# A nanobody against the helical face of a DUF3887 protein

The nanobody covers a mostly helical surface of a DUF3887 domain-containing protein from Bacteroidota. Basic, acidic and nonpolar side chains lie close together on this face, which also takes in some loop residues and a phenylalanine from a strand.

Target sequence: MRKKLFLAFICISFIGLAQEIEHLTDLSEARKISRTVAGLFQDNKVADAVDVMKPYWPLPENEIEAFEEKTMKYLNFYVEKFGLAKSFLKINNQTISDIYVRETYLVNFSMTSIRLKFTYYKNEDGWIINSFEWDTEIGEEFQP

Starting nanobody (VHH, 112 residues): EVQLVESGGGLVQAGGSLRLSCVASGITSRLYTMAWYRQPPGNERDWVATINFGEIEYADSVKGRFTVSRDNAKNTLYLQMNSLEPEDTATYYCWDLVRRIWGQGTLVTVSS

Folding the sequences together gives this model.
Amino acid sequence: MRKKLFLAFICISFIGLAQEIEHLTDLSEARKISRTVAGLFQDNKVADAVDVMKPYWPLPENEIEAFEEKTMKYLNFYVEKFGLAKSFLKINNQTISDIYVRETYLVNFSMTSIRLKFTYYKNEDGWIINSFEWDTEIGEEFQP
Amino acid sequence: EVQLVESGGGLVQAGGSLRLSCVASGITSRLYTMAWYRQPPGNERDWVATINFGEIEYADSVKGRFTVSRDNAKNTLYLQMNSLEPEDTATYYCWDLVRRIWGQGTLVTVSS
Repeated sequence: MRKKLFLAFICISFIGLAQEIEHLTDLSEARKISRTVAGLFQDNKVADAVDVMKPYWPLPENEIEAFEEKTMKYLNFYVEKFGLAKSFLKINNQTISDIYVRETYLVNFSMTSIRLKFTYYKNEDGWIINSFEWDTEIGEEFQP
Repeated sequence: EVQLVESGGGLVQAGGSLRLSCVASGITSRLYTMAWYRQPPGNERDWVATINFGEIEYADSVKGRFTVSRDNAKNTLYLQMNSLEPEDTATYYCWDLVRRIWGQGTLVTVSS
């Protein structure tokens, strides 16, 4: 009988990533990140936008790379169809106590918009990116 | 390769003015978020001002005396410093947030 010995060494490579996360001092610094990323999306500079977020974004490297690849594919399609985005603006700022802040932006193309949502979380060391999402779900923003 | 080069520093008497420049070279796209910092002799680097897509923020110690502006055609950031005081003596640095690079700095000395 052949005995298979499987050693799970794969998980070790990800243990150290959370220890390297930088913190933003305050929400003014978070807003600078959000506006910078929105401007990079306007110019179809997705790799640079991910690089701006990466120091503050506690995701495994492979998940960030997958997000970047998917995002580049969709934005390249939009740019091919509509040209570069024309503008961006912040449209919403939502809070949960003093622990979470969500900033919502639109990046405006000739015929449509992409919505960017930045969620920041405050721990004892400062603010980090809890999530970053983009979509085309503009209907949610019509809520009174 | 992108580089930031500050210039315009020098010796000035208290109450005087200086205009600093930060030229971004090797750049093929626009500038995004840029900042000015300063490092007083024997101290840590302190934030002075940030420009972020038409939003400008200043440290309290320089509000009303310092003005940031930008010339996008020249990829140049400016710091106009008025009503200078000896406490403004420092090496002034330009910072590019997207590229995470510093300039080499320009020395400002304010004498009484």

Every structure and every verdict on binding here comes from prediction, and none from measurement. Residues are numbered sequentially along each chain, without an antibody numbering scheme. Each step makes one or more substitutions in the parent sequence, meaning the best design so far, and is judged against it.

## CDR1 and CDR2 along the target helix

Step 1 is Y32W in CDR1, where the binder's tyrosine rests against target G39, L40 and D43 and hydrogen-bonds to D43. The substitution is not predicted to change binding appreciably. Tryptophan keeps the L40 contact and the D43 bond and also reaches target K45, so another large aromatic with a hydrogen-bond donor seems able to do the same job. The parent keeps Y32.

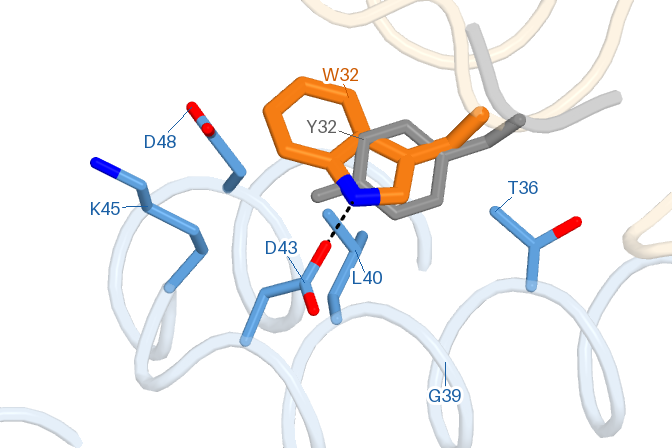
Y32W near target G39, L40, D43 and K45, with the old side chain in gray, the new one in orange and target residues in blue. Each close-up shows one of several predicted models, with close polar atoms joined by dashes; the text goes by what most predictions agree on, which may be fewer bonds.

Step 2, N52Q, lengthens a CDR2 amide that lies against target R35 and hydrogen-bonds to R35 and T36. Relative to the parent sequence, predicted binding stays about level, and N52 remains. Glutamine keeps both bonds and adds one to the backbone of target K32, but binder F53 loses its backbone bond to R35 and binder E55 its salt bridge to target R31. The gains and losses may simply cancel.

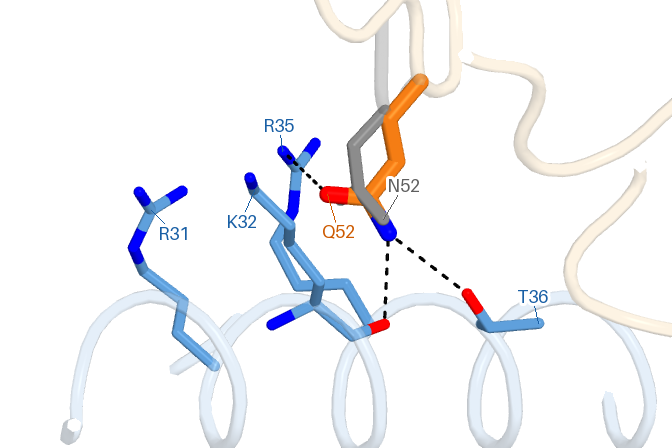
N52Q among target R31, K32, R35 and T36.

Step 3, Y32H, puts a smaller ring in place of the tyrosine that covers target G39, L40 and D43. Per the model, it probably lowers affinity sharply, and it is dropped. Histidine only grazes D43, and several CDR2 contacts go too, including the bond from binder N52 to target R35. Since tryptophan is tolerated, the likely shortcoming is too little ring surface to reach L40.

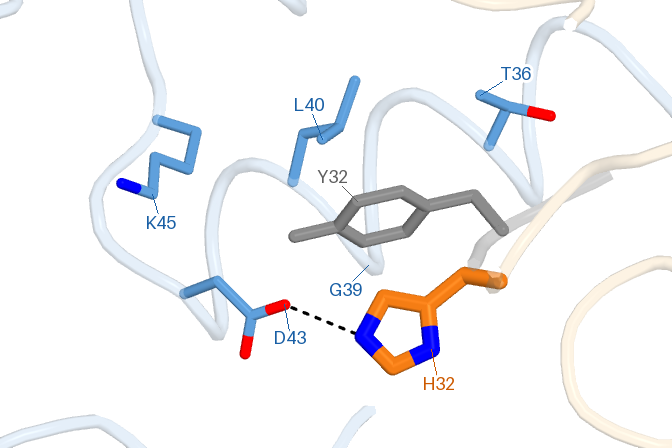
Y32H with target G39, L40 and D43.

Step 4 brings us to N52Y, an aromatic replacement for the asparagine bonded to target R35 and T36. It makes no real difference to predicted binding and is not kept. Tyrosine gives up those bonds, forms one to target R31, and lies along K32 and R35. The long, flexible side chains of this basic patch can apparently accommodate quite different partners.

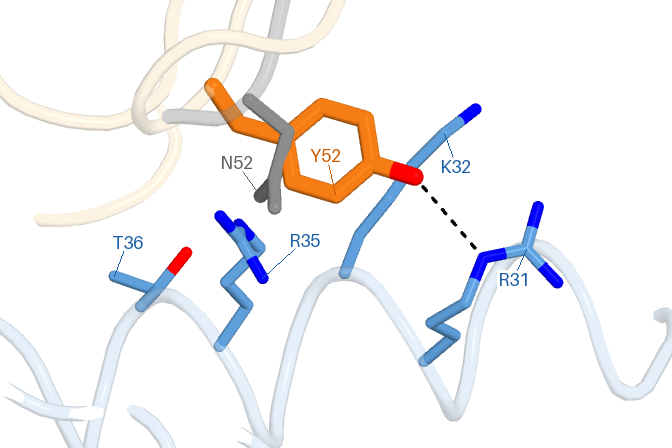
N52Y beside target R31, K32, R35 and T36.

In step 5, R30K replaces the CDR1 arginine that forms a salt bridge with target D43. Against the parent sequence, computed binding is essentially unchanged, so R30 stays. Lysine makes the same salt bridge, which suggests that either positive side chain serves here.

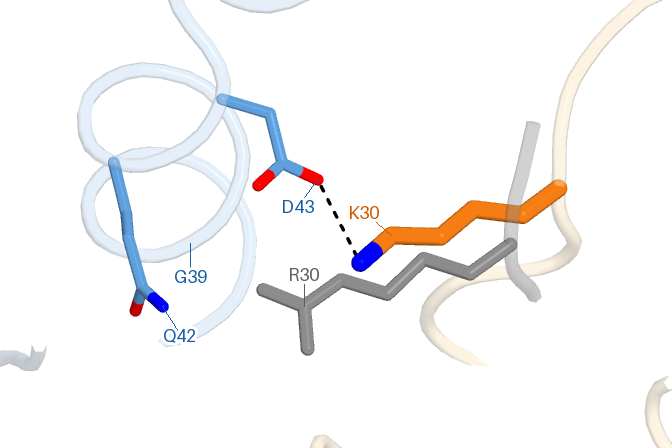
R30K near target G39, Q42 and D43.

Step 6, Y32R/N52E, introduces charges in place of the tyrosine on target G39, L40 and D43 and the asparagine bonded to target R35 and T36. The model expects a large loss of affinity, and the pair is discarded. No reliable pose emerges, so there are no new contacts to interpret. Each charge looks complementary to its target neighbors, and this step alone cannot say which substitution does the damage.

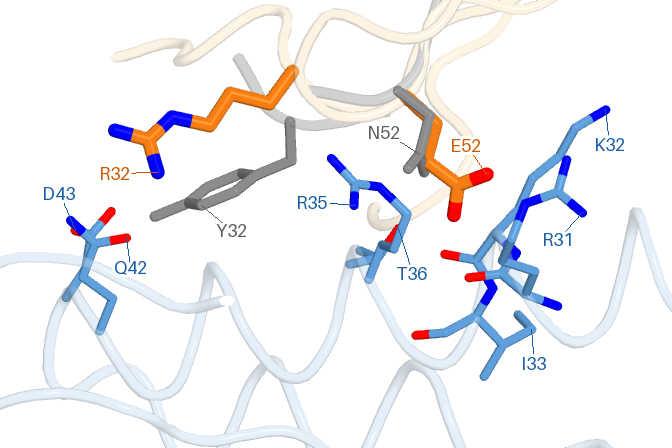
Y32R/N52E laid onto the parent's pose, with target R31, K32, R35, T36 and D43.

Consider E55Q in step 7, which neutralizes a CDR2 glutamate that leans on target R35 and forms salt bridges with R31 and R35. Predicted binding hardly moves, and the parent keeps E55. Glutamine still touches R35 but makes neither bridge. These ion pairs seem to add little net stability, perhaps because water competes well for surface charges.

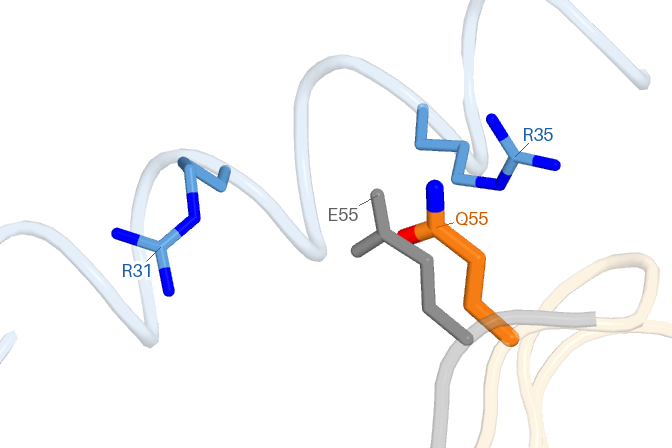
E55Q next to target R31 and R35.

Step 8 makes Y32R alone, again removing the ring that sits on target G39, L40 and D43. Compared with the parent sequence, modelled binding deteriorates severely, and Y32 is retained. Once more the binder cannot be placed with confidence. Y32R is therefore enough to account for step 6, while the effect of N52E remains unknown. A positive charge near D43 apparently cannot replace a broad aromatic face against L40.

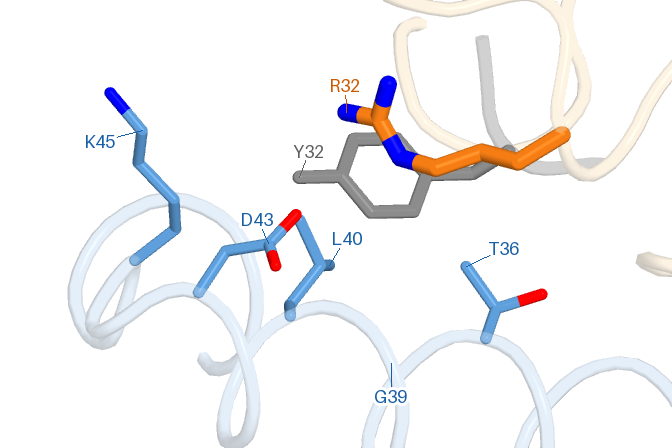
Y32R laid onto the parent's pose, with target G39, L40, D43 and K45.

## CDR3 and the target loops

Step 9, R100G, removes a CDR3 side chain that forms a salt bridge with target E22 and rests on P55. According to the model, affinity probably falls steeply, so R100 stays. Glycine holds no lasting contact with the target, and binder L97 comes away from target I33. The lost charge, the lost packing and a more flexible loop could all contribute.

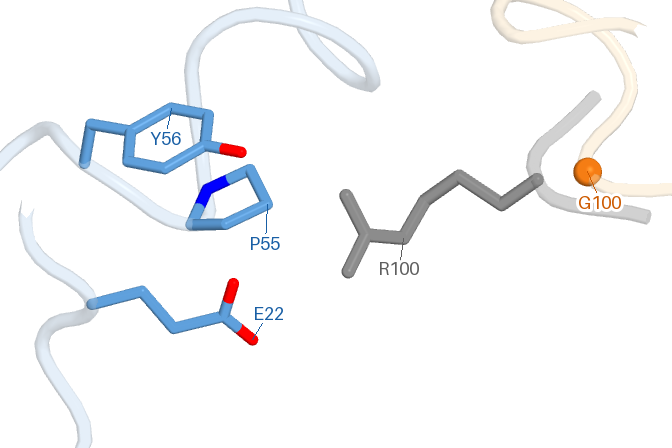
R100G with target E22, P55 and Y56.

## The surface around target T36 and G39

Step 10 turns to T33I, at a CDR1 threonine that hydrogen-bonds to target T36. It is predicted to help binding, and the variant becomes the parent sequence. Binder I33 nestles against the target's K32, I33 and T36, and the pose shifts. Binder Y32 trades its bond to target D43 for bonds to D48 and D51, while binder R30 loses its D43 salt bridge. Nonpolar packing probably suits this spot better than a small hydroxyl does, although some of the benefit may come from the new pose.

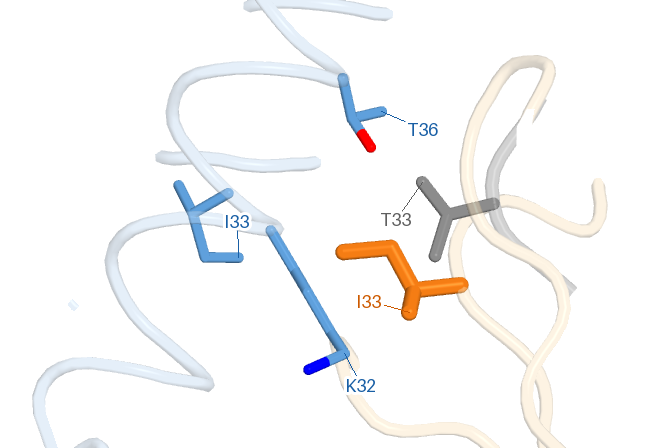
Binder substitution T33I with target K32, I33 and T36.

Step 11 is T28S/F53Y. Binder T28 in CDR1 has no persistent target contact, whereas F53 in CDR2 lies against target G39 and F88 and bonds through its backbone to R35. Relative to the parent sequence, predicted binding improves, and both substitutions are carried forward.

S28 likewise makes no stable contact. Y53 keeps the phenylalanine's interactions, adds packing against target T36 and D43, and hydrogen-bonds to Q42, D43 and the backbone of G39. The new hydroxyl is the likelier source of the gain, but neither substitution is tested alone.

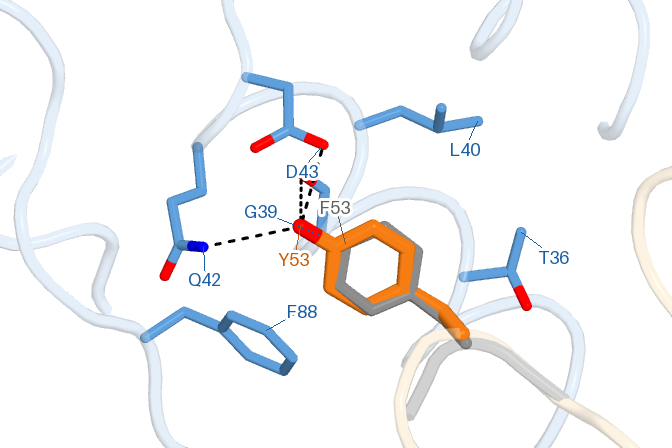
F53Y among target T36, G39, Q42, D43 and F88.

Step 12, Y53V/G54P, replaces that tyrosine, with its contacts from target R35 across to D43 and F88, along with a glycine that only brushes R35. Per the model, the pair probably weakens affinity greatly, and it is not adopted. Valine retains just the backbone bond to R35, proline adds no real contact, and binder Y32, I33 and T50 each lose an interaction. Removing the ring and constraining the CDR2 backbone are both plausible causes, and this variant does not separate them.

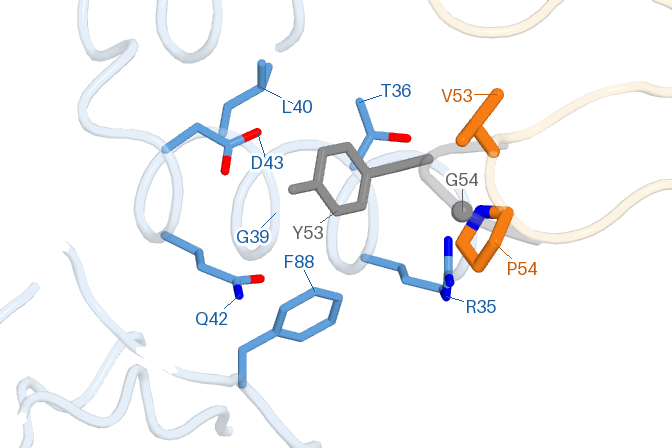
Y53V/G54P near target R35, T36, G39, Q42, D43 and F88.

## CDR3 beside target E29 and Y56

Take L97V in step 13. In the current pose, this CDR3 leucine touches target E29 and makes a backbone hydrogen bond to Y56. The substitution is predicted to hurt binding badly, and L97 stays. Valine has no sustained target contact, and binder Y32 loses its hold on target D51. New contacts from binder N52 to target K32 and R35 do not compensate. A shorter, β-branched side chain may both fall short of the surface and alter the shape of the loop.

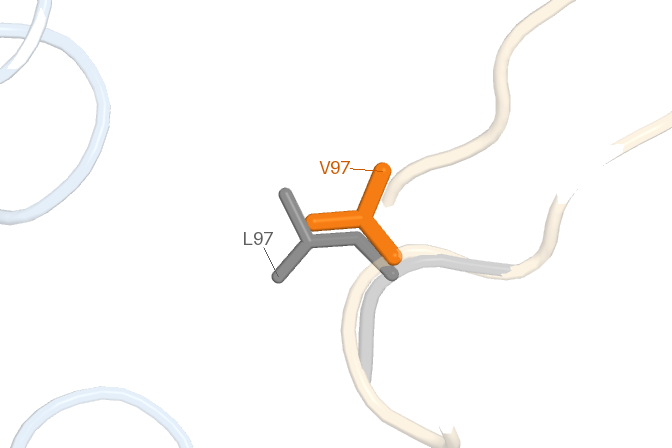
L97V, with the parent binder laid onto the variant's pose.

## CDR2 between target R35 and F88

Step 14, Y53N, puts a small amide in place of the ring that contacts target T36, G39, D43 and F88 and bonds to G39, Q42 and D43. Set against the parent sequence, computed binding is far weaker, so Y53 is kept. Asparagine merely skims target R35, T36, G39 and F88. Hydrogen-bonding groups seem of little use here without a ring to fill the space and carry them to their partners.

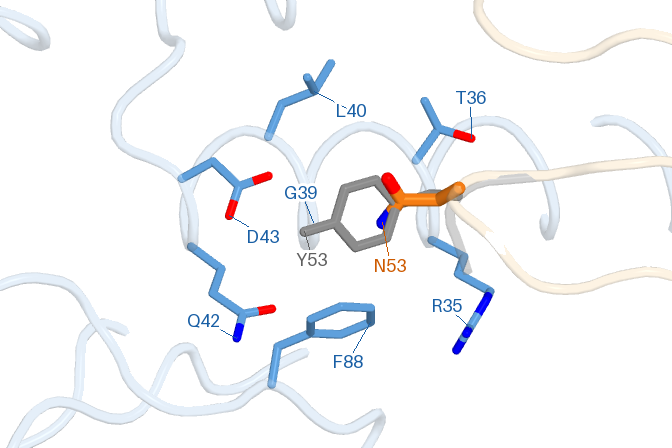
Y53N with target R35, T36, G39, Q42, D43 and F88.

Step 15, E55N, shortens and neutralizes the glutamate that now lies along target R35 and forms a salt bridge with it. The model suggests that affinity is about the same, and the parent stands. Asparagine preserves the packing without the bridge. This agrees with E55Q: the charge appears dispensable both before and after the pose shift.

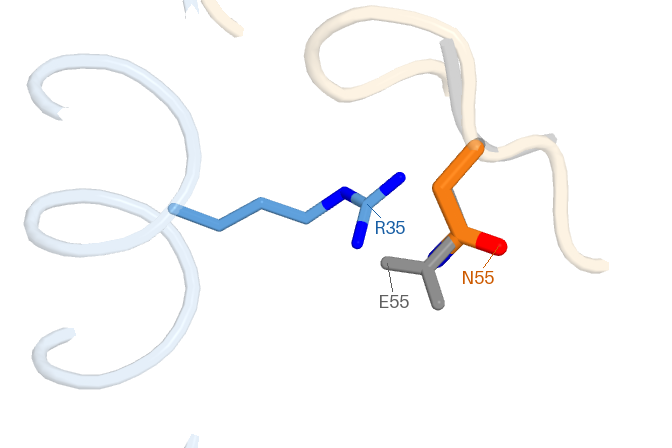
E55N beside target R35.

Step 16 concerns G54Y, which adds a bulky side chain where glycine makes only glancing contact with target R35. It is expected to hurt binding, and G54 remains. Y54 sits against target G39 and hydrogen-bonds to its backbone and to D43. Meanwhile binder Y53 gains contact with target L40 but loses its backbone bond to R35, binder Y32 leaves L40, and binder N52 leaves target K32. The added ring probably crowds a site that Y53 already serves, displacing more useful contacts than it adds.

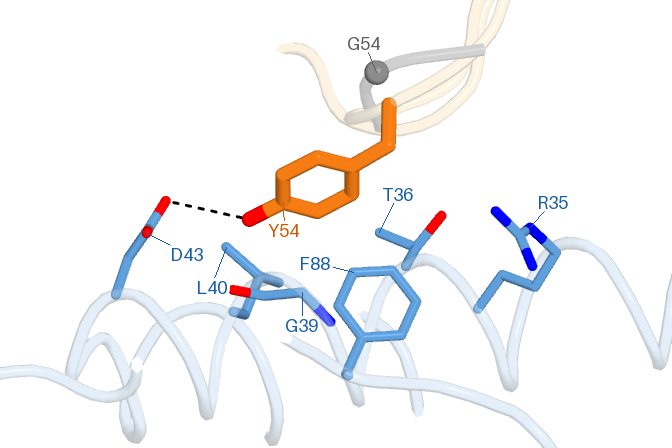
G54Y near target R35, G39, L40, D43 and F88.

## The interface as a whole

The best design carries T28S/T33I/F53Y. It is predicted to bind better than the starting nanobody, and its interface is modelled with confidence.

Final sequence: EVQLVESGGGLVQAGGSLRLSCVASGISSRLYIMAWYRQPPGNERDWVATINYGEIEYADSVKGRFTVSRDNAKNTLYLQMNSLEPEDTATYYCWDLVRRIWGQGTLVTVSS

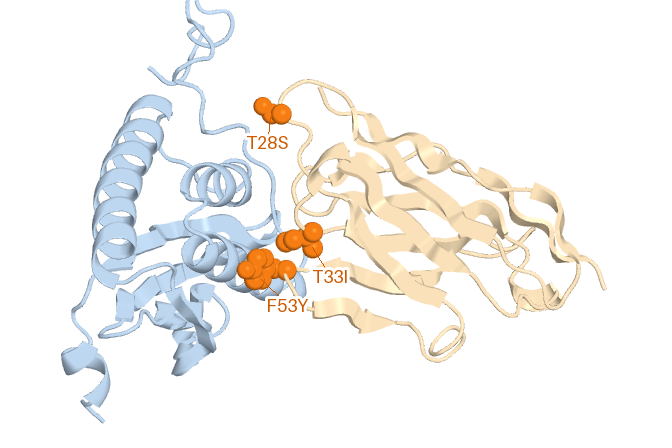
The final complex, with the target in pale blue, the binder in pale orange and the side chains that differ from the start as orange spheres.

The predictions favor large aromatics at binder positions 32 and 53, with nonpolar packing at 33. Y32 covers target L40 and V52 and bonds to D48 and D51, and tryptophan is a comparable alternative in the starting pose. Binder I33 fits against target K32, I33 and T36. Y53 lays its ring on target G39 and F88 while reaching Q42 and D43 with hydrogen bonds. In CDR3, the favored residues are leucine at 97, against target E29, and arginine at 100, which in the final pose forms a salt bridge with E29 and contacts E22, T25 and Y56.

The model is more permissive at other binder positions, accepting lysine at 30, glutamine or tyrosine at 52, and a neutral amide at 55, all without clear gain. It disfavors histidine or arginine at 32, a small side chain at 53, tyrosine in place of G54, valine at 97 and glycine at 100. Although this surface is rich in charges, the predictions favor preserving the side chains that pack closely against it and adding hydrogen bonds where they leave that packing intact.